# A nanobody against a Kae1-like domain

Let's begin with a proline. It lies in a loop of our target, offering a partner a small nonpolar ring and no backbone NH to satisfy. The target is a carbamoyltransferase Kae1-like domain-containing protein from an unclassified Selenomonas, possibly just one domain of it, and the binder is a 115-residue nanobody.

The target sequence: MADYERLAHFAYIPLPGGDRAAKEPWRLALRVLHTMYGEEIALRAPKFMEEIPAGWQLLVQATAAGVNAPLTSSVGRLFDAAAALLDICRVNVYEGQAAIGLELCARRARRSGVVLPYVLEREHAPLTIDFMPVLAALADGVESLSEEERAARALDFHVTMAAAVAEVLDLLAARTGLRTVALSGGVFQNALLLEEMLARLRDFRVLLPHAAPPNDGGIAYGQAAVALARMGM

The starting nanobody: QVQLVESGGGLVQAGGSLRLSCAASGFTISNHFIAWYRQAPGKEREWVAAIFGRSSFIKYADSVKGRFTISRDNAKNTVYLQMNSLKPEDTAVYYCYVISGRSYWGQGTQVTVSA

Backbone model:
Amino acid sequence: MADYERLAHFAYIPLPGGDRAAKEPWRLALRVLHTMYGEEIALRAPKFMEEIPAGWQLLVQATAAGVNAPLTSSVGRLFDAAAALLDICRVNVYEGQAAIGLELCARRARRSGVVLPYVLEREHAPLTIDFMPVLAALADGVESLSEEERAARALDFHVTMAAAVAEVLDLLAARTGLRTVALSGGVFQNALLLEEMLARLRDFRVLLPHAAPPNDGGIAYGQAAVALARMGM
Amino acid sequence: QVQLVESGGGLVQAGGSLRLSCAASGFTISNHFIAWYRQAPGKEREWVAAIFGRSSFIKYADSVKGRFTISRDNAKNTVYLQMNSLKPEDTAVYYCYVISGRSYWGQGTQVTVSA
Repeated sequence: MADYERLAHFAYIPLPGGDRAAKEPWRLALRVLHTMYGEEIALRAPKFMEEIPAGWQLLVQATAAGVNAPLTSSVGRLFDAAAALLDICRVNVYEGQAAIGLELCARRARRSGVVLPYVLEREHAPLTIDFMPVLAALADGVESLSEEERAARALDFHVTMAAAVAEVLDLLAARTGLRTVALSGGVFQNALLLEEMLARLRDFRVLLPHAAPPNDGGIAYGQAAVALARMGM
Repeated sequence: QVQLVESGGGLVQAGGSLRLSCAASGFTISNHFIAWYRQAPGKEREWVAAIFGRSSFIKYADSVKGRFTISRDNAKNTVYLQMNSLKPEDTAVYYCYVISGRSYWGQGTQVTVSA
């Protein structure tokens, strides 16, 4: 029987409204914008605030109080938040719509991606990647973006995700001596993300996922798992 | 014309301090994403400190946390990076980066920390 250990994950973030946050990416985007602007959010993001449901103040208060806001570390929810912030998709009609739109938008970029600030907490196990600074950078001045600048920010998100994961893998490889990486989860159907990951993992043997539905029945679309593999277990 | 002009770089011994400035013209830096990046020879450009919208939302890379301080003076339209307890591995060209609709880079200022 194989053993495993969770060595790193993305920082837990609240899911405003619980399960509805996956269908309504605007909820996580509201969290980011409120973190940045506080009570000035309606002045600073008027188009976004006009387009979301009334009663958003109650949602913000409930999330701050921990009501119906379970924590998540899902990468797919980070893609959803980025797509909503960039006004690409604020309601998923089908699972993954926001993330797919974000990839398509990023492919139109006309400049190289910039690795945006993320924070890696490495003093304690498991290692934690905080993407809130990345989302905040995407949100700055977003309502006045040109389409060219929107595409560039979508690319920055993909490049940053790949860079953050690669940094964690380098640290874990140094710690464990393992150099084989298996990529799992529906988020790796995103070809742009996969390209950026592979470019950064040239020193690793990378095992790619099958095209089949969730392998263990527990991996939802938009979740990601990266495992350092022990050969011969 | 939008311009970002860095200054304050130079040669310093390990343990020393430098203060970098980034003067902006052609736009107002208040309440925008602003970051300092650095690039050592043969390395990718990496961020070291960032300030988002409101000045109270500030983040640092682990390698500089506790030693570097980012700040801005909206009246002077200028961003600062106070660098204390400098180490040889801090040697790099330092760039100011601003997002204000478009992304803008300064020309860079060299910081060299001798052992």

Every structure and outcome here is a prediction, with no affinity measurement behind it. Numbering runs sequentially along each chain, without an antibody scheme.

Our proline is target P117, and the binder's F33, W47, A50 and F52 gather around it. Nearby, target D140 hydrogen-bonds to CDR1, while target E149 pairs with R102 in CDR3. Mutations are always in the binder, and each mutant is compared with the parent, meaning the best design so far.

## CDR2 and the helical patch

We start with G53S, S55D and F57L, a combination computed to be unfavorable. The F57 ring rests against target T35 and A136, whereas the smaller leucine only grazes A136. The new serine brushes target M36, Y37 and D140, and the aspartate finds no steady partner. Lost nonpolar contact may outweigh the hydrogen bonds gained elsewhere, to target R44 and R111.

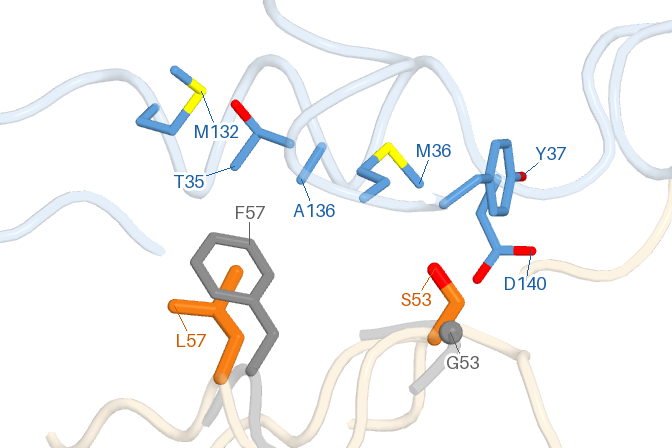
F57L and G53S near target T35, M36, Y37 and A136, with old side chains in gray, new ones in orange and target residues in blue. In every panel, a dashed line is a polar contact in that particular model; a bond that most other predictions lack is treated as absent in the text.

With R54K, F57Q and S103D, we expect a much weaker binder. This mutant cannot be placed reliably on the target, so we can reason only from the parent. There, R54 and S103 make glancing contacts, which leaves the swap of the F57 ring for a polar amide as a plausible cost.

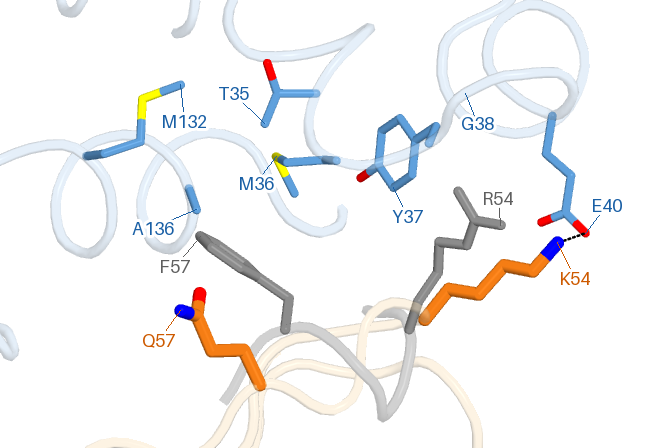
R54K and F57Q beside target T35, M36, Y37 and A136.

## Around the proline and along CDR3

Next, F33Y, I99Q and R102Y together are computed to be strongly unfavorable. In the parent, F33 lies against target P117, A137 and D140, I99 skims the adjoining surface, and R102 forms a salt bridge with target E149. The mutations add polar groups at the first two sites and remove the charge at the third. With no trustworthy model of the complex, we cannot apportion the loss.

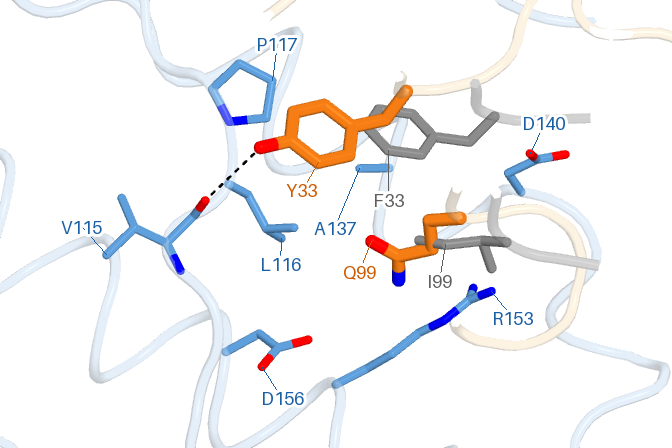
F33Y and I99Q among target P117, A137, D140 and R153.

The mutant carrying F33V, G101D and R102L is expected to be a weaker binder. Its placement is again uncertain. Valine probably cannot span the surface that F33 covers, and both CDR3 mutations make the loop more negative near target E149.

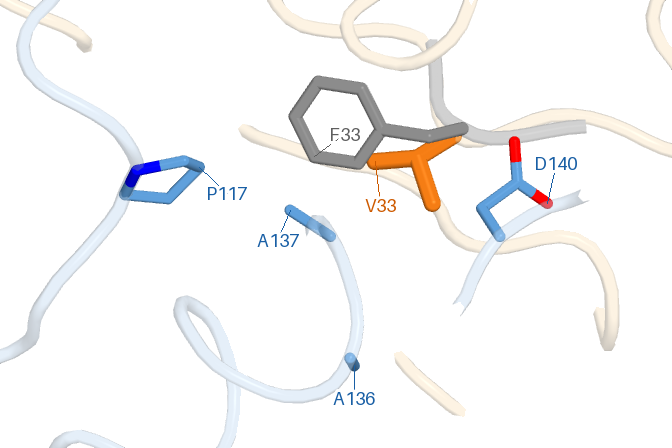
F33V facing target P117, A136, A137 and D140.

Pairing F57E with G101Y is computed to be very unfavorable. No dependable binding mode emerges. Glutamate puts a charge where the ring meets target T35 and A136, and tyrosine adds bulk where glycine passes close to target L145, E149 and R153. Either could contribute.

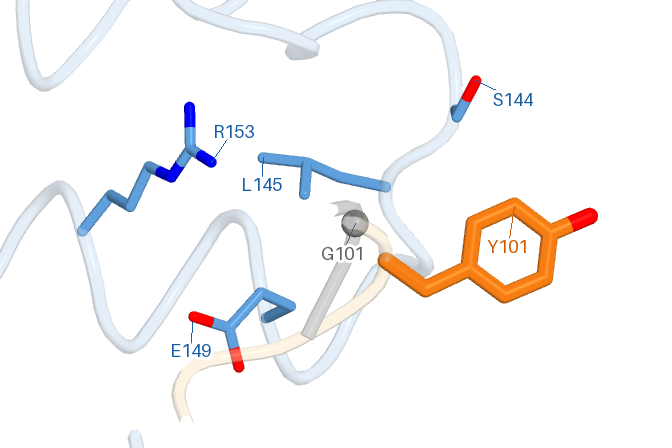
G101Y near target L145, E149 and R153.

Now take F33Y with S103N: we expect a far weaker binder. The model does not settle on an arrangement. Since S103 only grazes target R111 in the parent, suspicion falls on the added hydroxyl at 33, which may lack room or a partner near target P117 and A137. Still, neither mutation is tested alone.

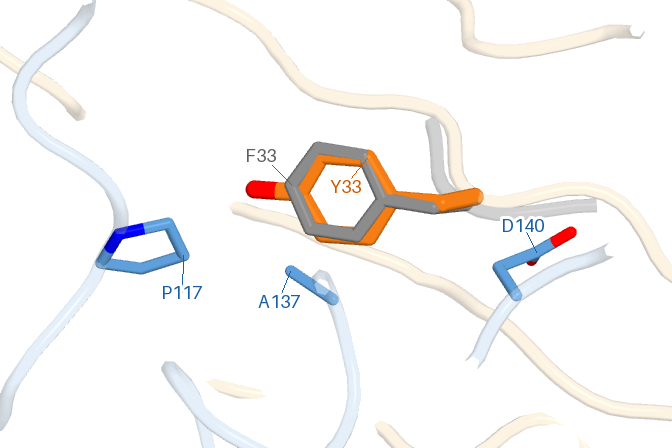
F33Y, laid onto the parent's pose, beside target P117, A137 and D140.

The trio I34S, I58T and S103E is computed to be highly unfavorable. Neither isoleucine has a steady target contact, and glutamate might seem a good match for target R111, so the contacts do not explain this result or its uncertain docking. Making the isoleucines polar may disturb the nanobody's own packing.

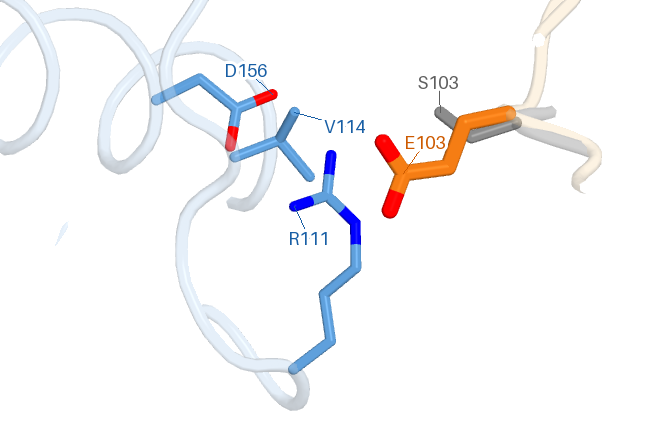
S103E, laid onto the parent's pose, near target R111, V114 and D156.

## The CDR2 tip and the CDR3 loop

With G53V and R54L, we expect a much stronger binder. Where glycine has no steady contact, valine meets target Y37. Where arginine only skims target M36 and Y37, leucine settles against M36. Methionine and tyrosine offer broad nonpolar surfaces, which plausibly suit these side chains. Binder I99 also gains contact with target R153, and hydrogen bonds form to target R44 and R111, although the salt bridge from binder K59 to target D130 goes. This mutant becomes the parent.

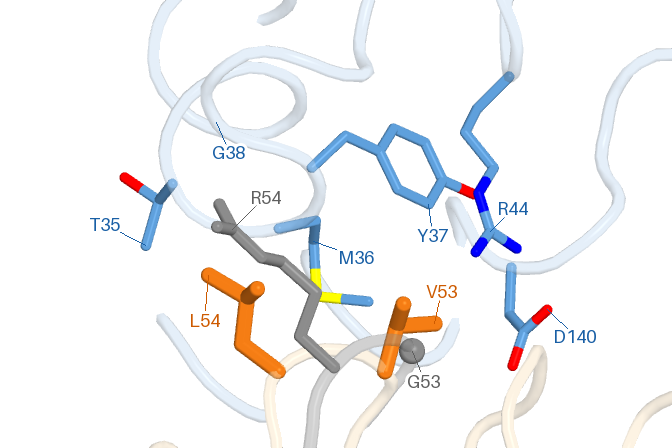
R54L and G53V beside target M36, Y37 and R44.

On that background, L54F, Y97L and I99M are computed to be strongly unfavorable. All of them replace residues in direct contact: L54 with target M36, Y97 with target V114, and I99 with target A137 and R153. The mutant has no reliable placement. The new side chains are all hydrophobic, so shape presumably matters as well.

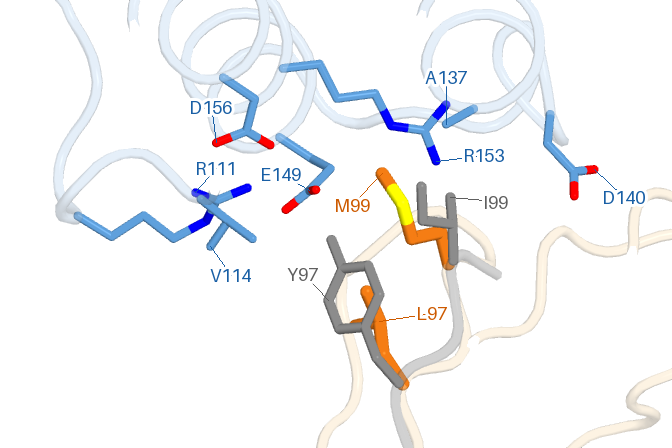
I99M and Y97L near target V114, A137, D140 and R153.

V53G, S100R and R102S yield what is expected to be a stronger binder. Restoring glycine gives up the valine's contact with target Y37, so that contact appears dispensable. R100 lightly touches target D140 and R153, where serine had no steady partner. R102 by now only brushes target E149, and its serine replacement makes a backbone hydrogen bond there. Binder F57 gains contact with target A136 and I99 with target L116, while hydrogen bonds from binder N31 and S103 are lost. We cannot credit any one mutation, and the whole set passes into the new parent.

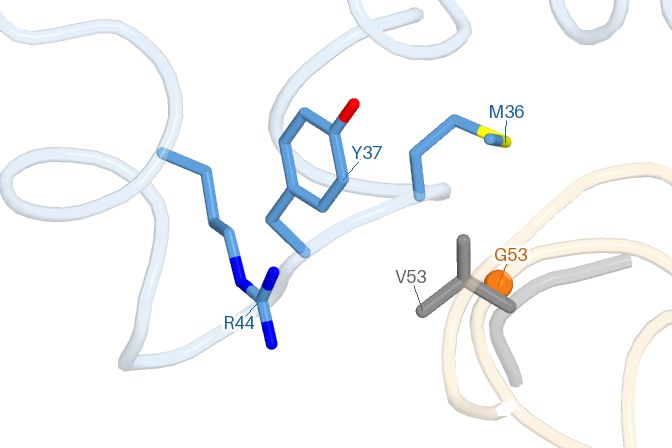
V53G next to target M36, Y37 and R44.

## CDR1 and the neighboring loops

Combining N31G, H32R and F52W is computed to be roughly neutral, and the parent stays. Arginine turns the histidine's hydrogen bond with target D140 into a salt bridge. Glycine gives up close contact with target R44, though binder S30 now hydrogen-bonds to it. Tryptophan keeps target P133 and A136 but loses A137. Gains and losses may simply cancel.

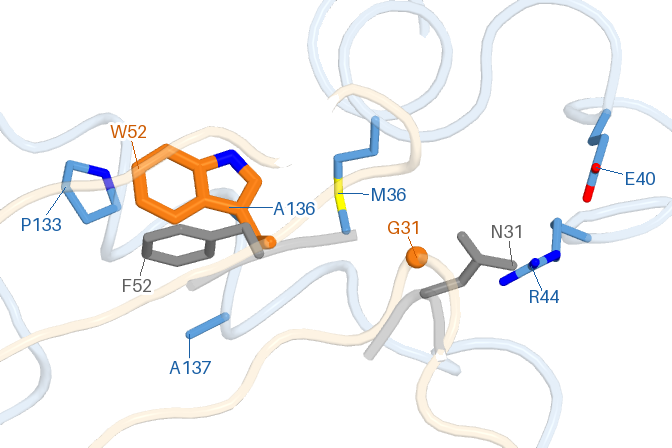
F52W and N31G near target R44, P133, A136 and A137.

For H32R with F52T and R100N, we expect a far weaker binder. Its position on the target is unresolved. We have just seen R32 accommodated, and R100 touches the target only lightly, so the likeliest cause is threonine, too short to replace the F52 ring over target P133, A136 and A137.

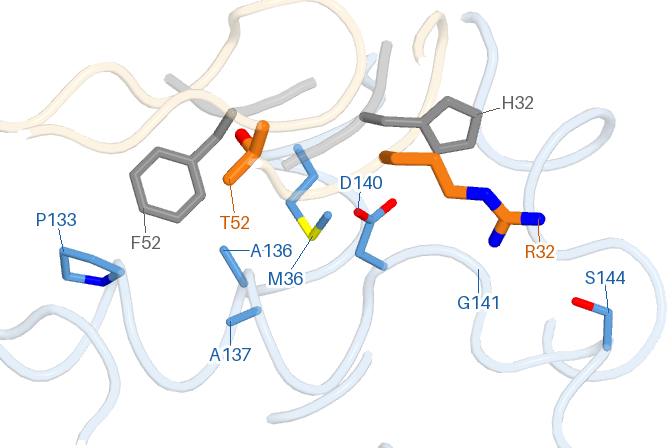
F52T and H32R near target P133, A136, A137 and D140.

I99D, G101N and S102H are computed to be very unfavorable as a group. No convincing complex forms in the model. The parent's I99 lies against target L116, D140 and R153. Aspartate could in principle pair with that arginine, but it removes nonpolar surface and brings like charge toward D140.

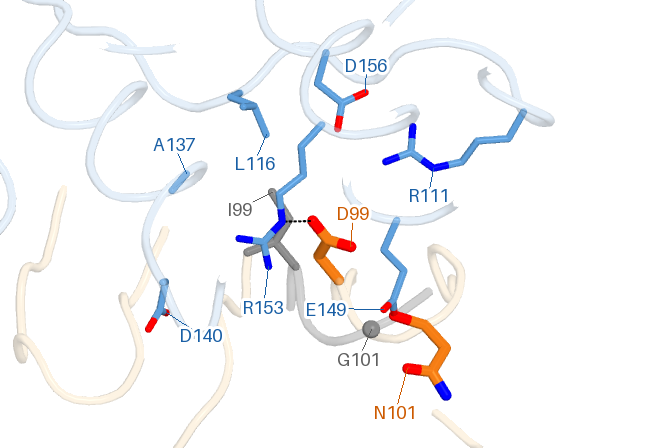
I99D and G101N among target L116, D140, E149 and R153.

A much weaker binder is also expected from A50E, Y97F and S102G. Again the docking is uncertain. Phenylalanine retains a ring for target V114, and glycine retains the backbone that bonds to target E149. The more suspect mutation is A50E, which puts a long, charged side chain where a methyl group meets target P117.

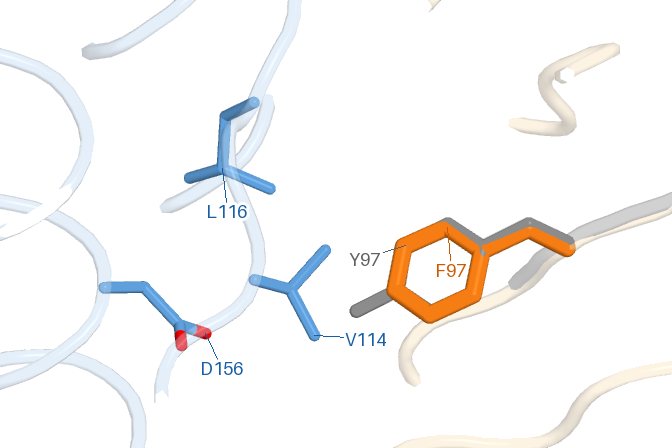
Y97F, laid onto the parent's pose, beside target V114, L116 and D156.

F33N together with F52W is computed to be strongly unfavorable. The mutant cannot be positioned with confidence. Tryptophan at 52 is tolerated in an earlier combination, which points toward asparagine: a small amide is probably a poor substitute for the F33 ring against target P117 and A137.

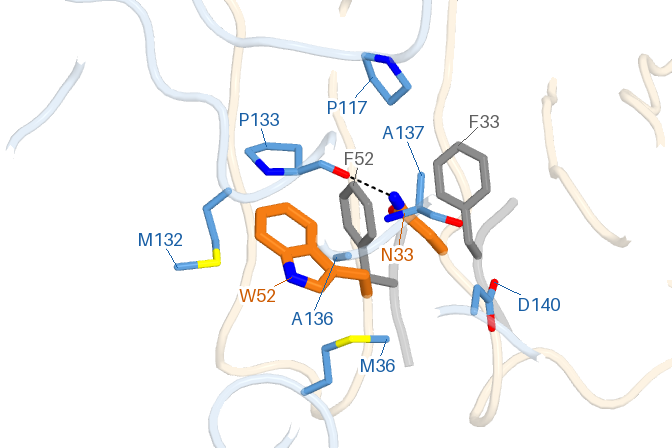
F52W and F33N around target P117, P133, A136 and A137.

With N31Y, H32R and S102N, we expect a stronger binder. Asparagine at 31 leans only on target R44, while tyrosine lies against both target Y37 and R44 and hydrogen-bonds to the arginine. R32 again forms its salt bridge with target D140. N102 gives up the bond to target E149 and merely brushes target R111.

Elsewhere, binder F33 extends to target P133 and A136, and binder L54 makes a backbone-to-backbone hydrogen bond with target M36, while F52, F57 and the binder's own Y37 shed some contact. Since R32 also appears in a neutral mutant, the tyrosine is an appealing explanation, though it is not isolated. This becomes the parent.

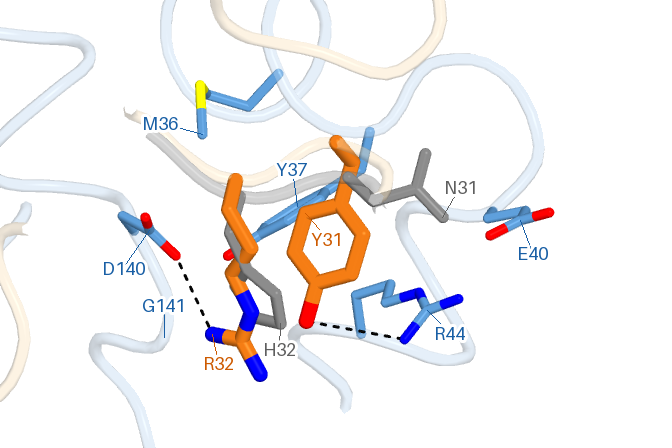
N31Y and H32R near target Y37, R44 and D140.

## The edge by the target's strands

K59I, Y97L and G101R leave the expected binding about unchanged. In the parent, K59 has regained its salt bridge with target D130. Isoleucine trades that for contact with target P117, keeping V119 and P133. Leucine at 97 only grazes target V114, where tyrosine covers both V114 and L116, and R101 merely brushes target E149. The parent is retained.

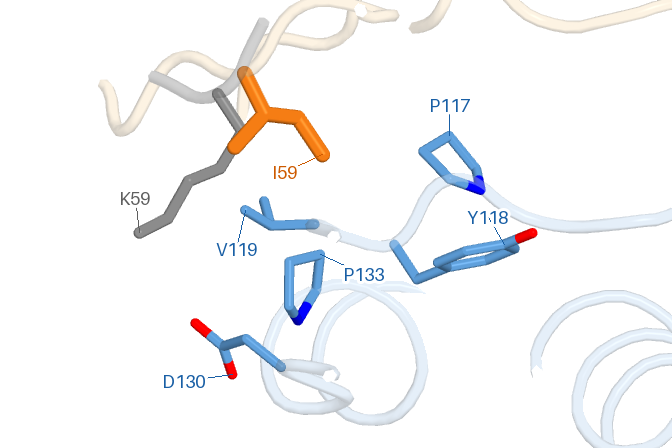
K59I near target P117, V119, D130 and P133.

## What the target wants

The best design overall is the one produced by N31Y, H32R and S102N. It differs from the start by N31Y, H32R, R54L, S100R and R102N, has a confidently modelled interface, and is expected to be a much stronger binder.

Its sequence: QVQLVESGGGLVQAGGSLRLSCAASGFTISYRFIAWYRQAPGKEREWVAAIFGLSSFIKYADSVKGRFTISRDNAKNTVYLQMNSLKPEDTAVYYCYVIRGNSYWGQGTQVTVSA

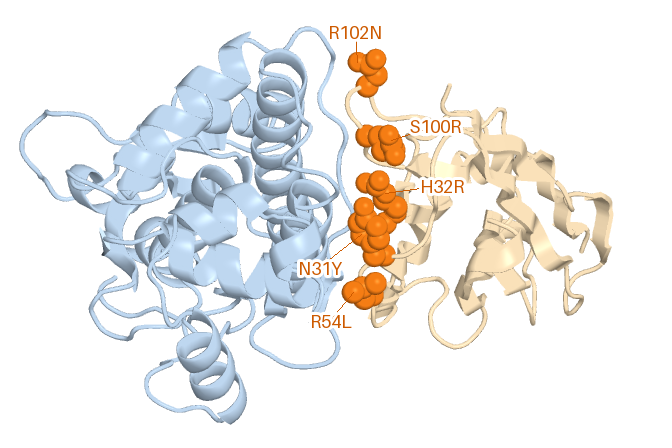
The final complex, with the target in pale blue, the binder in pale orange and side chains that differ from the start as orange spheres.

The predictions favor a nonpolar center over target P117, P133, A136 and A137, built from binder F33, W47, a small A50 and an aromatic residue at 52. Beside it, they favor F57 on target T35, leucine at 54 by target M36 and Y37, and I99 against target L116 and R153. In CDR1, they favor tyrosine at 31 for target Y37 and R44, together with arginine at 32 for target D140.

The edges look more forgiving. Binder D62 and K65 pair with target R122 and E121, but the salt bridges made by K59 and R102 can be given up without a net predicted loss.

What the predictions disfavor is replacing F33 or I99, shrinking the rings at 52 or 57, placing acidic side chains at 50, 57, 99, 101 or 103, and making I34 and I58 polar. Because every mutant carries more than one mutation, each of these preferences is an inference from combinations.